Interviewer: The target is a bacterial polymerase beta nucleotidyltransferase domain-containing protein, with this sequence: MSFGLSDDVIEKMQQVFSQFPNIKEVVVFGSRAKGNYKEGSDIDLALKGTALNLQTLQNLELKLEELYLPYKIDMVIYKNIANDALKEHIDRVGMVLQK

The starting design is a 77-residue minibinder: MRKLAEKLLEILKKYEGAPTKEQIFEALRENGVDRDEKNFDFFYKENAKEVQGGNPRPLLLFLRSLLKIYEYMKEFQ

How does it sit on the target?

Designer: Binder helix 4 supplies most of the interface. Its L61 and F62 meet the target helix bearing L54, L57 and Q58, its K68 pairs with target D42, D44 and D74, and its Y72 lies against target F29, G30, D44 and L86. Helix 3 runs past target N53, L54 and N80, while R2 in helix 1 reaches target D74. All structures and binding outcomes here are computed, and confirming them would take experiments.

Interviewer: Each trial makes substitutions in the template, the best binder so far. Does E46Q reduce affinity for the target?

Designer: Yes, predicted affinity falls sharply. Binder E46, in helix 3, only grazes target K79 and N80, yet with glutamine there is no reliable bound model. Losing a negative charge near K79 may matter, but such light contact does not explain so large a drop.

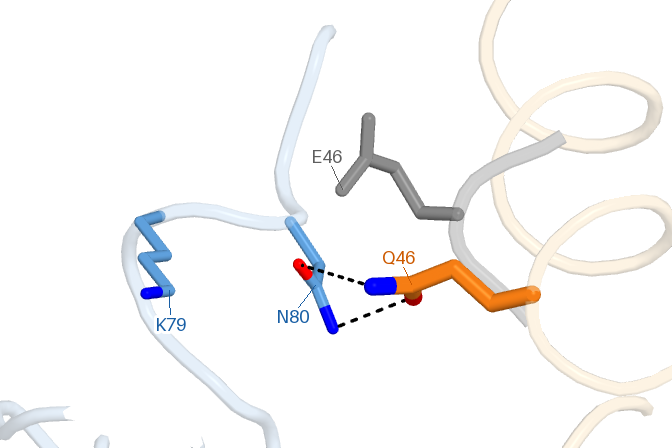
E46Q is shown with the old side chain in gray, the new one in orange, and target K79 and N80 in blue. Only one of the repeated predictions is pictured each time, with dashes for its possible hydrogen bonds; the description keeps to bonds found in a majority of the models.

Interviewer: Evaluate N39M, F62Q and M73F together against the template.

Designer: The variant probably underperforms it by far, and cannot be placed with confidence. In the template, binder N39 hydrogen-bonds to the backbone of target N83, M73 rests against that same residue, and F62 covers target L54. Methionine cannot make that side-chain bond, glutamine is a polar partner for leucine, and phenylalanine is stiffer than methionine. Any of these could be responsible.

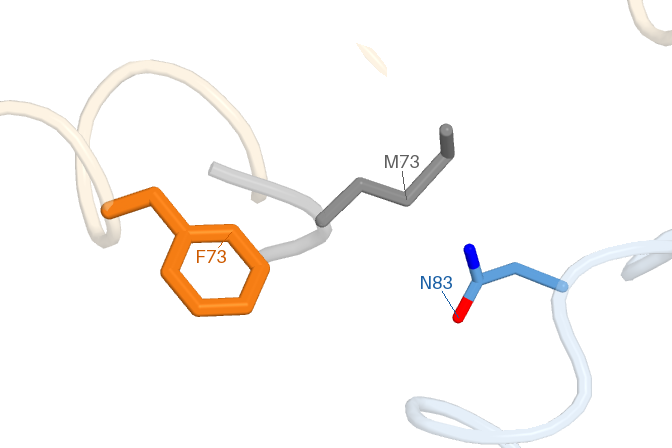
M73F appears beside target N83, with the variant laid onto the earlier design's pose.

Interviewer: Is binding impaired by F62Y alone?

Designer: Yes, severely, in the prediction. The only addition is a hydroxyl on the helix 4 ring that touches target L54, and the binder no longer finds a dependable position. That spot may lack room or a hydrogen-bond partner for a polar group.

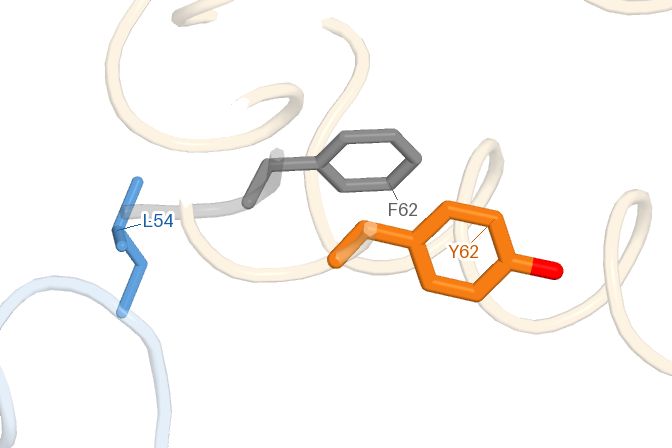
F62Y is shown next to target L54.

Interviewer: Would N39D with L61F make the binder better?

Designer: Probably not; it looks far worse, with no trustworthy complex predicted. Aspartate puts a charge where binder N39 bonds to the backbone of target N83, and phenylalanine puts a ring where binder L61 fits against target L57 and Q58. Crowding is plausible, but the two effects cannot be separated.

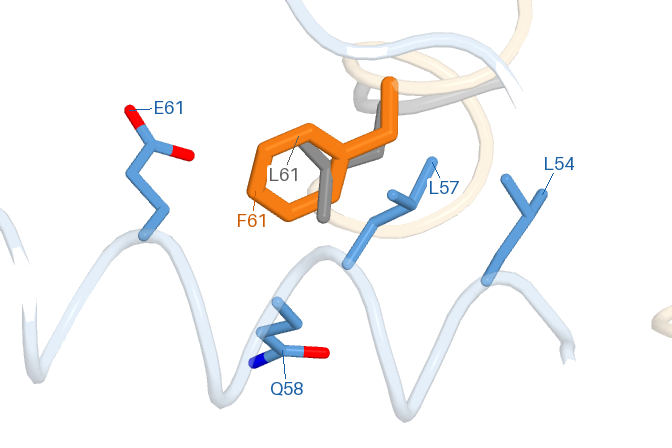
L61F is shown among target L54, L57, Q58 and E61.

Interviewer: Is binding better after E46K, E50D and R57E, or not?

Designer: No, it is predicted to be much worse, and the placement becomes uncertain. Binder R57 forms salt bridges with target E61 and E65, which glutamate could repel. E46K brings a positive charge near target K79, and E50D shortens the side chain that bonds to target N53. Each could contribute.

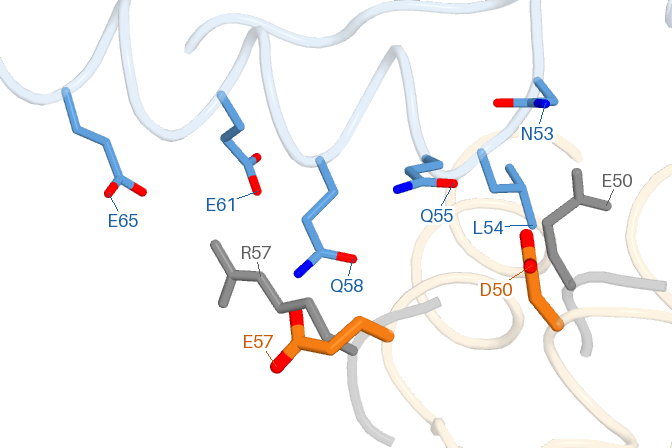
R57E and E50D appear near target N53, L54, E61 and E65, with the variant laid onto the earlier design's pose.

Interviewer: Does L61I with Y72F reduce affinity?

Designer: Yes, modelled affinity drops steeply, leaving no credible bound structure. Isoleucine changes the branching against target L57 and Q58, while phenylalanine removes the hydroxyl that bonds to target D44. This trial cannot tell which matters.

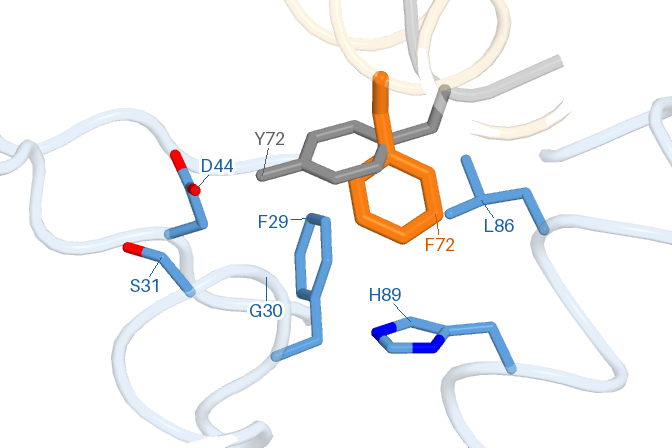
Y72F is shown with target F29, G30, D44, L86 and H89.

Interviewer: How does N39E with F43Y compare with the template?

Designer: It probably outperforms it. Binder E39 keeps the hydrogen bond to the backbone of target N83, adds one to that of A82, and lies against both, perhaps thanks to its longer reach. Binder Y43 touches target N80 as phenylalanine does, and binder E50 gains a bond to the backbone of target L54. Neither helix 3 substitution can take sole credit, and both enter the template.

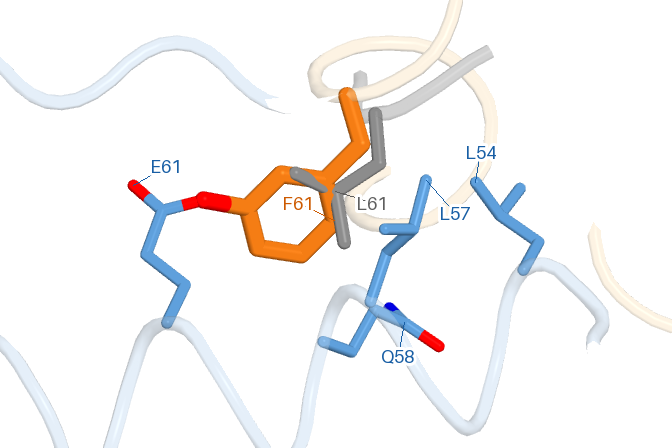
L61F is shown among target L54, L57, Q58 and E61.

Interviewer: Step back to the starting design, for the trial that comes just before that pair. Is binding impaired by R2K, L61F and F76A?

Designer: Yes, predicted binding is greatly impaired relative to the start, with no reliable placement. Binder R2 touches target K72, bonds to the backbone of I73 and pairs with D74, a network lysine may not reproduce. Alanine removes the ring resting on target A85 and H89, and L61F again adds bulk. None is isolated or kept, so the template goes forward with N39E and F43Y.

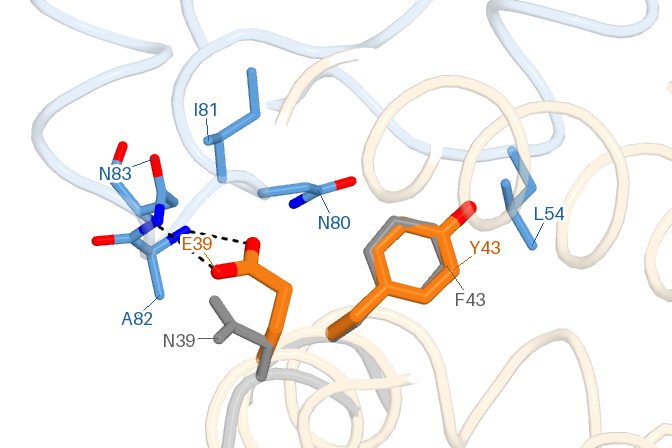
N39E and F43Y are shown with target N80, I81, A82 and N83.

Interviewer: Would Y72F alone make that template better?

Designer: Probably not; predicted binding looks about unchanged. The ring stays against target F29, D44 and L86 but loses G30 and the hydrogen bond to D44, while binder I69 loses target L86. The hydroxyl seems to add little here. The template keeps Y72.

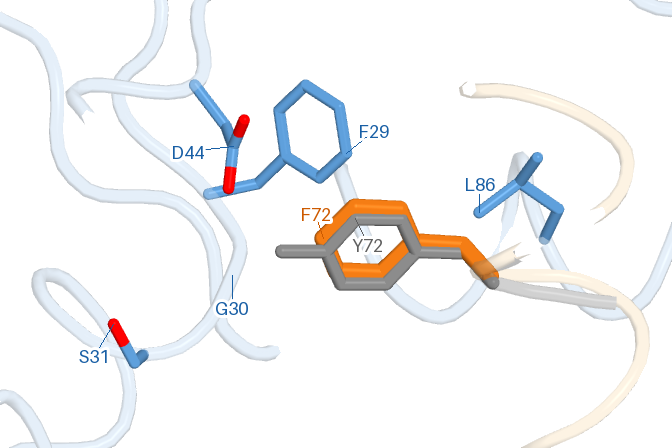
Y72F is shown with target F29, G30, S31, D44 and L86.

Interviewer: Is binding better after R2K, E50L and V51L, or not?

Designer: No, it is computed to be worse. Binder K2 only brushes target K72, losing arginine's bonds to I73 and D74. Binder L50 touches target N53, L54 and Q55 but cannot make glutamate's backbone bonds to the latter two. Binder L51 meets target L54 more fully than valine, and some contacts appear elsewhere, but these apparently do not repay the lost polar interactions.

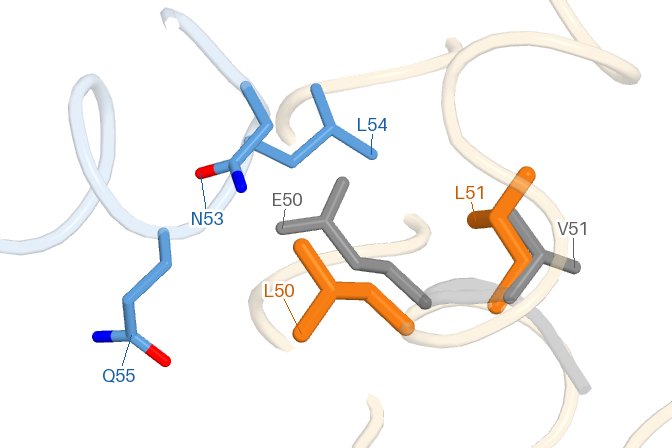
E50L and V51L are shown beside target N53, L54 and Q55.

Interviewer: Do P58I, L61I and M73E reduce affinity?

Designer: No, predicted affinity rises, and all three helix 4 substitutions join the template. Binder I58 settles against target L54 and Q58, which proline hardly reaches, and I61 keeps leucine's contacts. Binder E73 adds target L86 to N83, and I69 gains target V76, although E39 loses its backbone bonds. Closer packing may explain the gain, but no substitution is isolated. L61I is evidently acceptable in this combination.

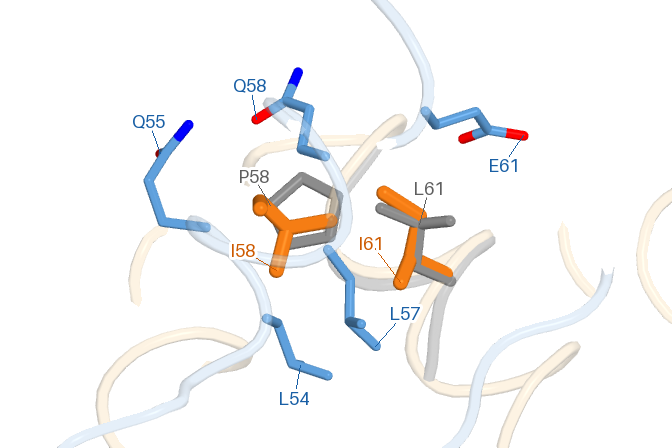
L61I and P58I are shown against target L54, Q55, L57 and Q58.

Interviewer: Evaluate N47T with E50K against this template.

Designer: It probably falls far short, and its bound position is unresolved. Binder N47 rests on target L54, and E50 bonds to the backbone of target L54 and Q55. Backbone amides at the start of a helix generally suit a carboxylate better than lysine, though threonine's branching could also interfere.

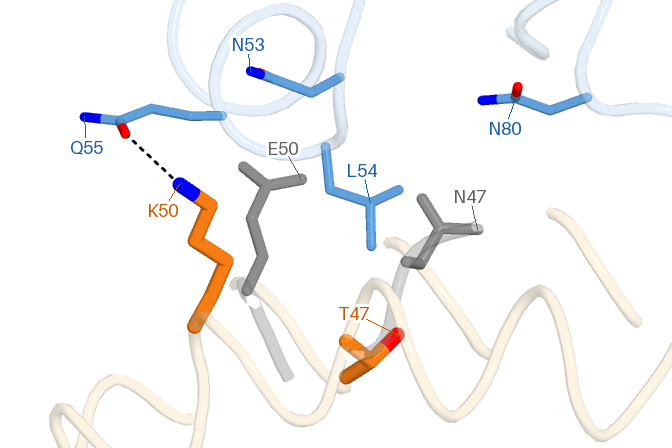
E50K and N47T are shown with target N53, L54, Q55 and N80.

Interviewer: Is binding impaired by R2Y, F42M and Y43D?

Designer: Yes, it is expected to weaken. Binder Y2 keeps the contact with target K72 and the bond to I73 but loses the salt bridge to D74. Binder M42 retains target A82 but loses N80, which binder D43 now only skims. Several helix 4 contacts also go. Both the missing charge and the missing helix 3 rings may count.

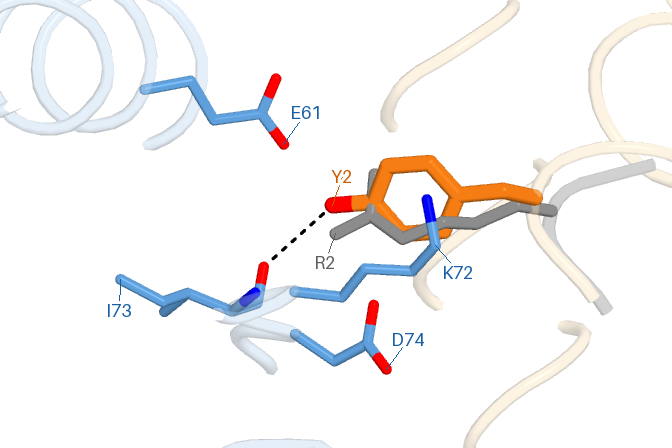
R2Y is shown near target E61, K72, I73 and D74.

Interviewer: Would Y72F make the current template better?

Designer: Probably not; it again looks about level in the prediction. The ring keeps target F29 and D44 but loses G30, L86 and the hydrogen bond. Binder R57 also loses its salt bridges to target E61 and E65, while binder I61 gains target L54. Those bridges may be dispensable. Y72 stays.

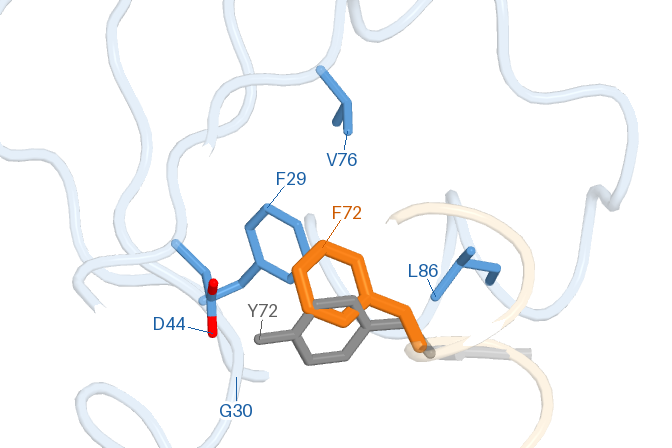
Y72F is shown with target F29, G30, D44, V76 and L86.

Interviewer: Is binding better after F42Q, N47F and E50M, or not?

Designer: No, it is predicted to be far worse, with no convincing complex. Helix 3 gives up a ring against target N80 and A82, takes on bulk beside target L54, and loses the carboxylate that bonds to the target backbone. The damage cannot be assigned to one change.

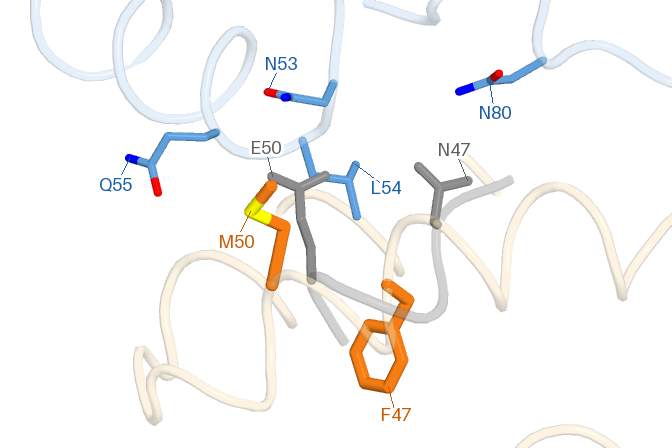
E50M and N47F are shown with target N53, L54, Q55 and N80.

Interviewer: Does Y72R reduce affinity?

Designer: No, modelled affinity increases, so R72 enters the template. Arginine still lies along target F29, G30 and L86, and replaces the hydrogen bond to D44 with a salt bridge. Binder F76 gains target L86, while R57 loses its bridges. Since tyrosine and phenylalanine perform alike, positive charge beside this acidic patch is the likely advantage.

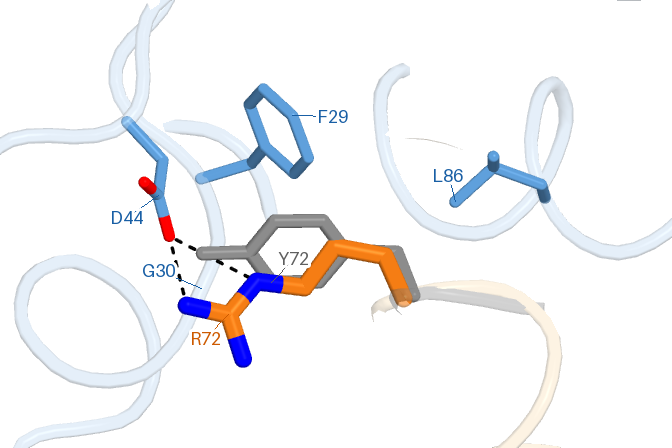
Y72R is shown with target F29, G30, D44 and L86.

Interviewer: How does N47M with F76Y measure up to the template?

Designer: It probably underperforms by a wide margin, without a dependable bound model. Methionine lengthens the side chain beside target L54, and tyrosine adds a hydroxyl to the ring against target L86 and H89. Either might disturb a close fit.

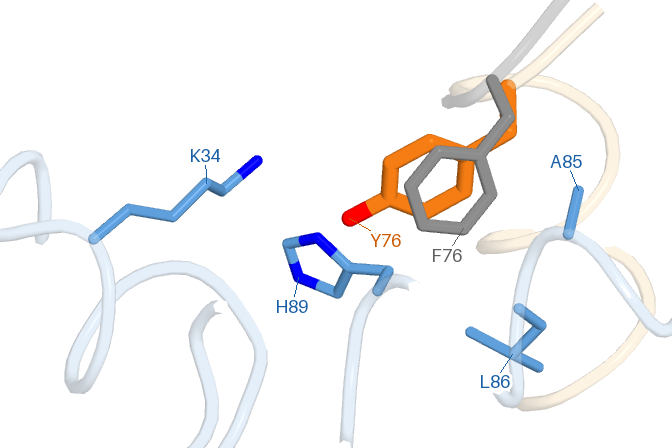
F76Y is shown near target K34, A85, L86 and H89.

Interviewer: Is binding impaired by E50D, I61L and R72Y?

Designer: Yes, predicted binding is weaker. The shorter binder D50 bonds to the backbone of target L54 but no longer Q55, binder L61 loses target L54, and Y72 returns to a hydrogen bond with target D44. Salt bridges regained by binder R57 and R64 apparently do not compensate.

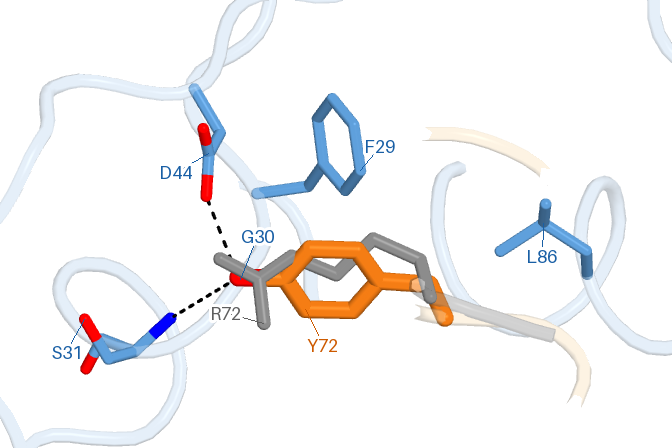
R72Y is shown with target F29, G30, S31, D44 and L86.

Interviewer: Would E50F with I61V make the binder better?

Designer: Probably not; it looks worse in the prediction. Binder F50 still touches target N53 and L54 but makes no backbone bonds, and the smaller V61 keeps target L57 and Q58 but misses L54. Either loss could explain it.

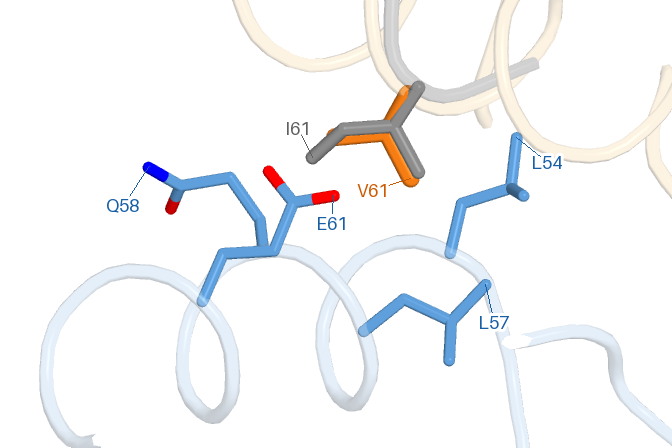
I61V is shown among target L54, L57, Q58 and E61.

Interviewer: Which design is best overall?

Designer: The one carrying N39E, F43Y, P58I, L61I, Y72R and M73E. It is predicted to bind far better than the start, with a confidently modelled interface. Its sequence is: MRKLAEKLLEILKKYEGAPTKEQIFEALRENGVDRDEKEFDFYYKENAKEVQGGNPRILLIFLRSLLKIYEREKEFQ

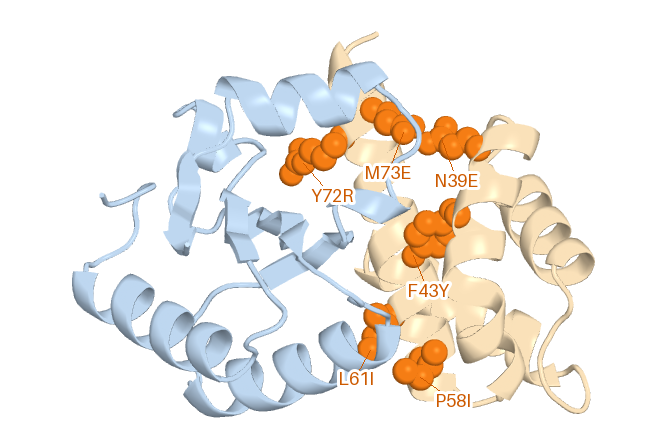
The final complex is shown with the target in pale blue, the binder in pale orange, and side chains that differ from the start as orange spheres.

Interviewer: What does this target want from a binder?

Designer: The predictions favor positive side chains facing target D42, D44 and D74, supplied by binder R2, K68 and R72. The clearest evidence is for R72, while K68 is never varied. Around target L54, they favor hydrophobic I58, I61 and F62, with binder E50 reaching the backbone of target L54 and Q55. They also favor rings at binder 42 and 43 against target N80, and F76 against target L86 and H89.

They disfavor neutralizing binder E46 or adding a hydroxyl to F62, each very costly alone in the starting design. Every trial replacing binder R2, F42, N47, E50 or F76, or putting phenylalanine at 61, also fares worse, though always alongside other substitutions, so those cautions are less certain.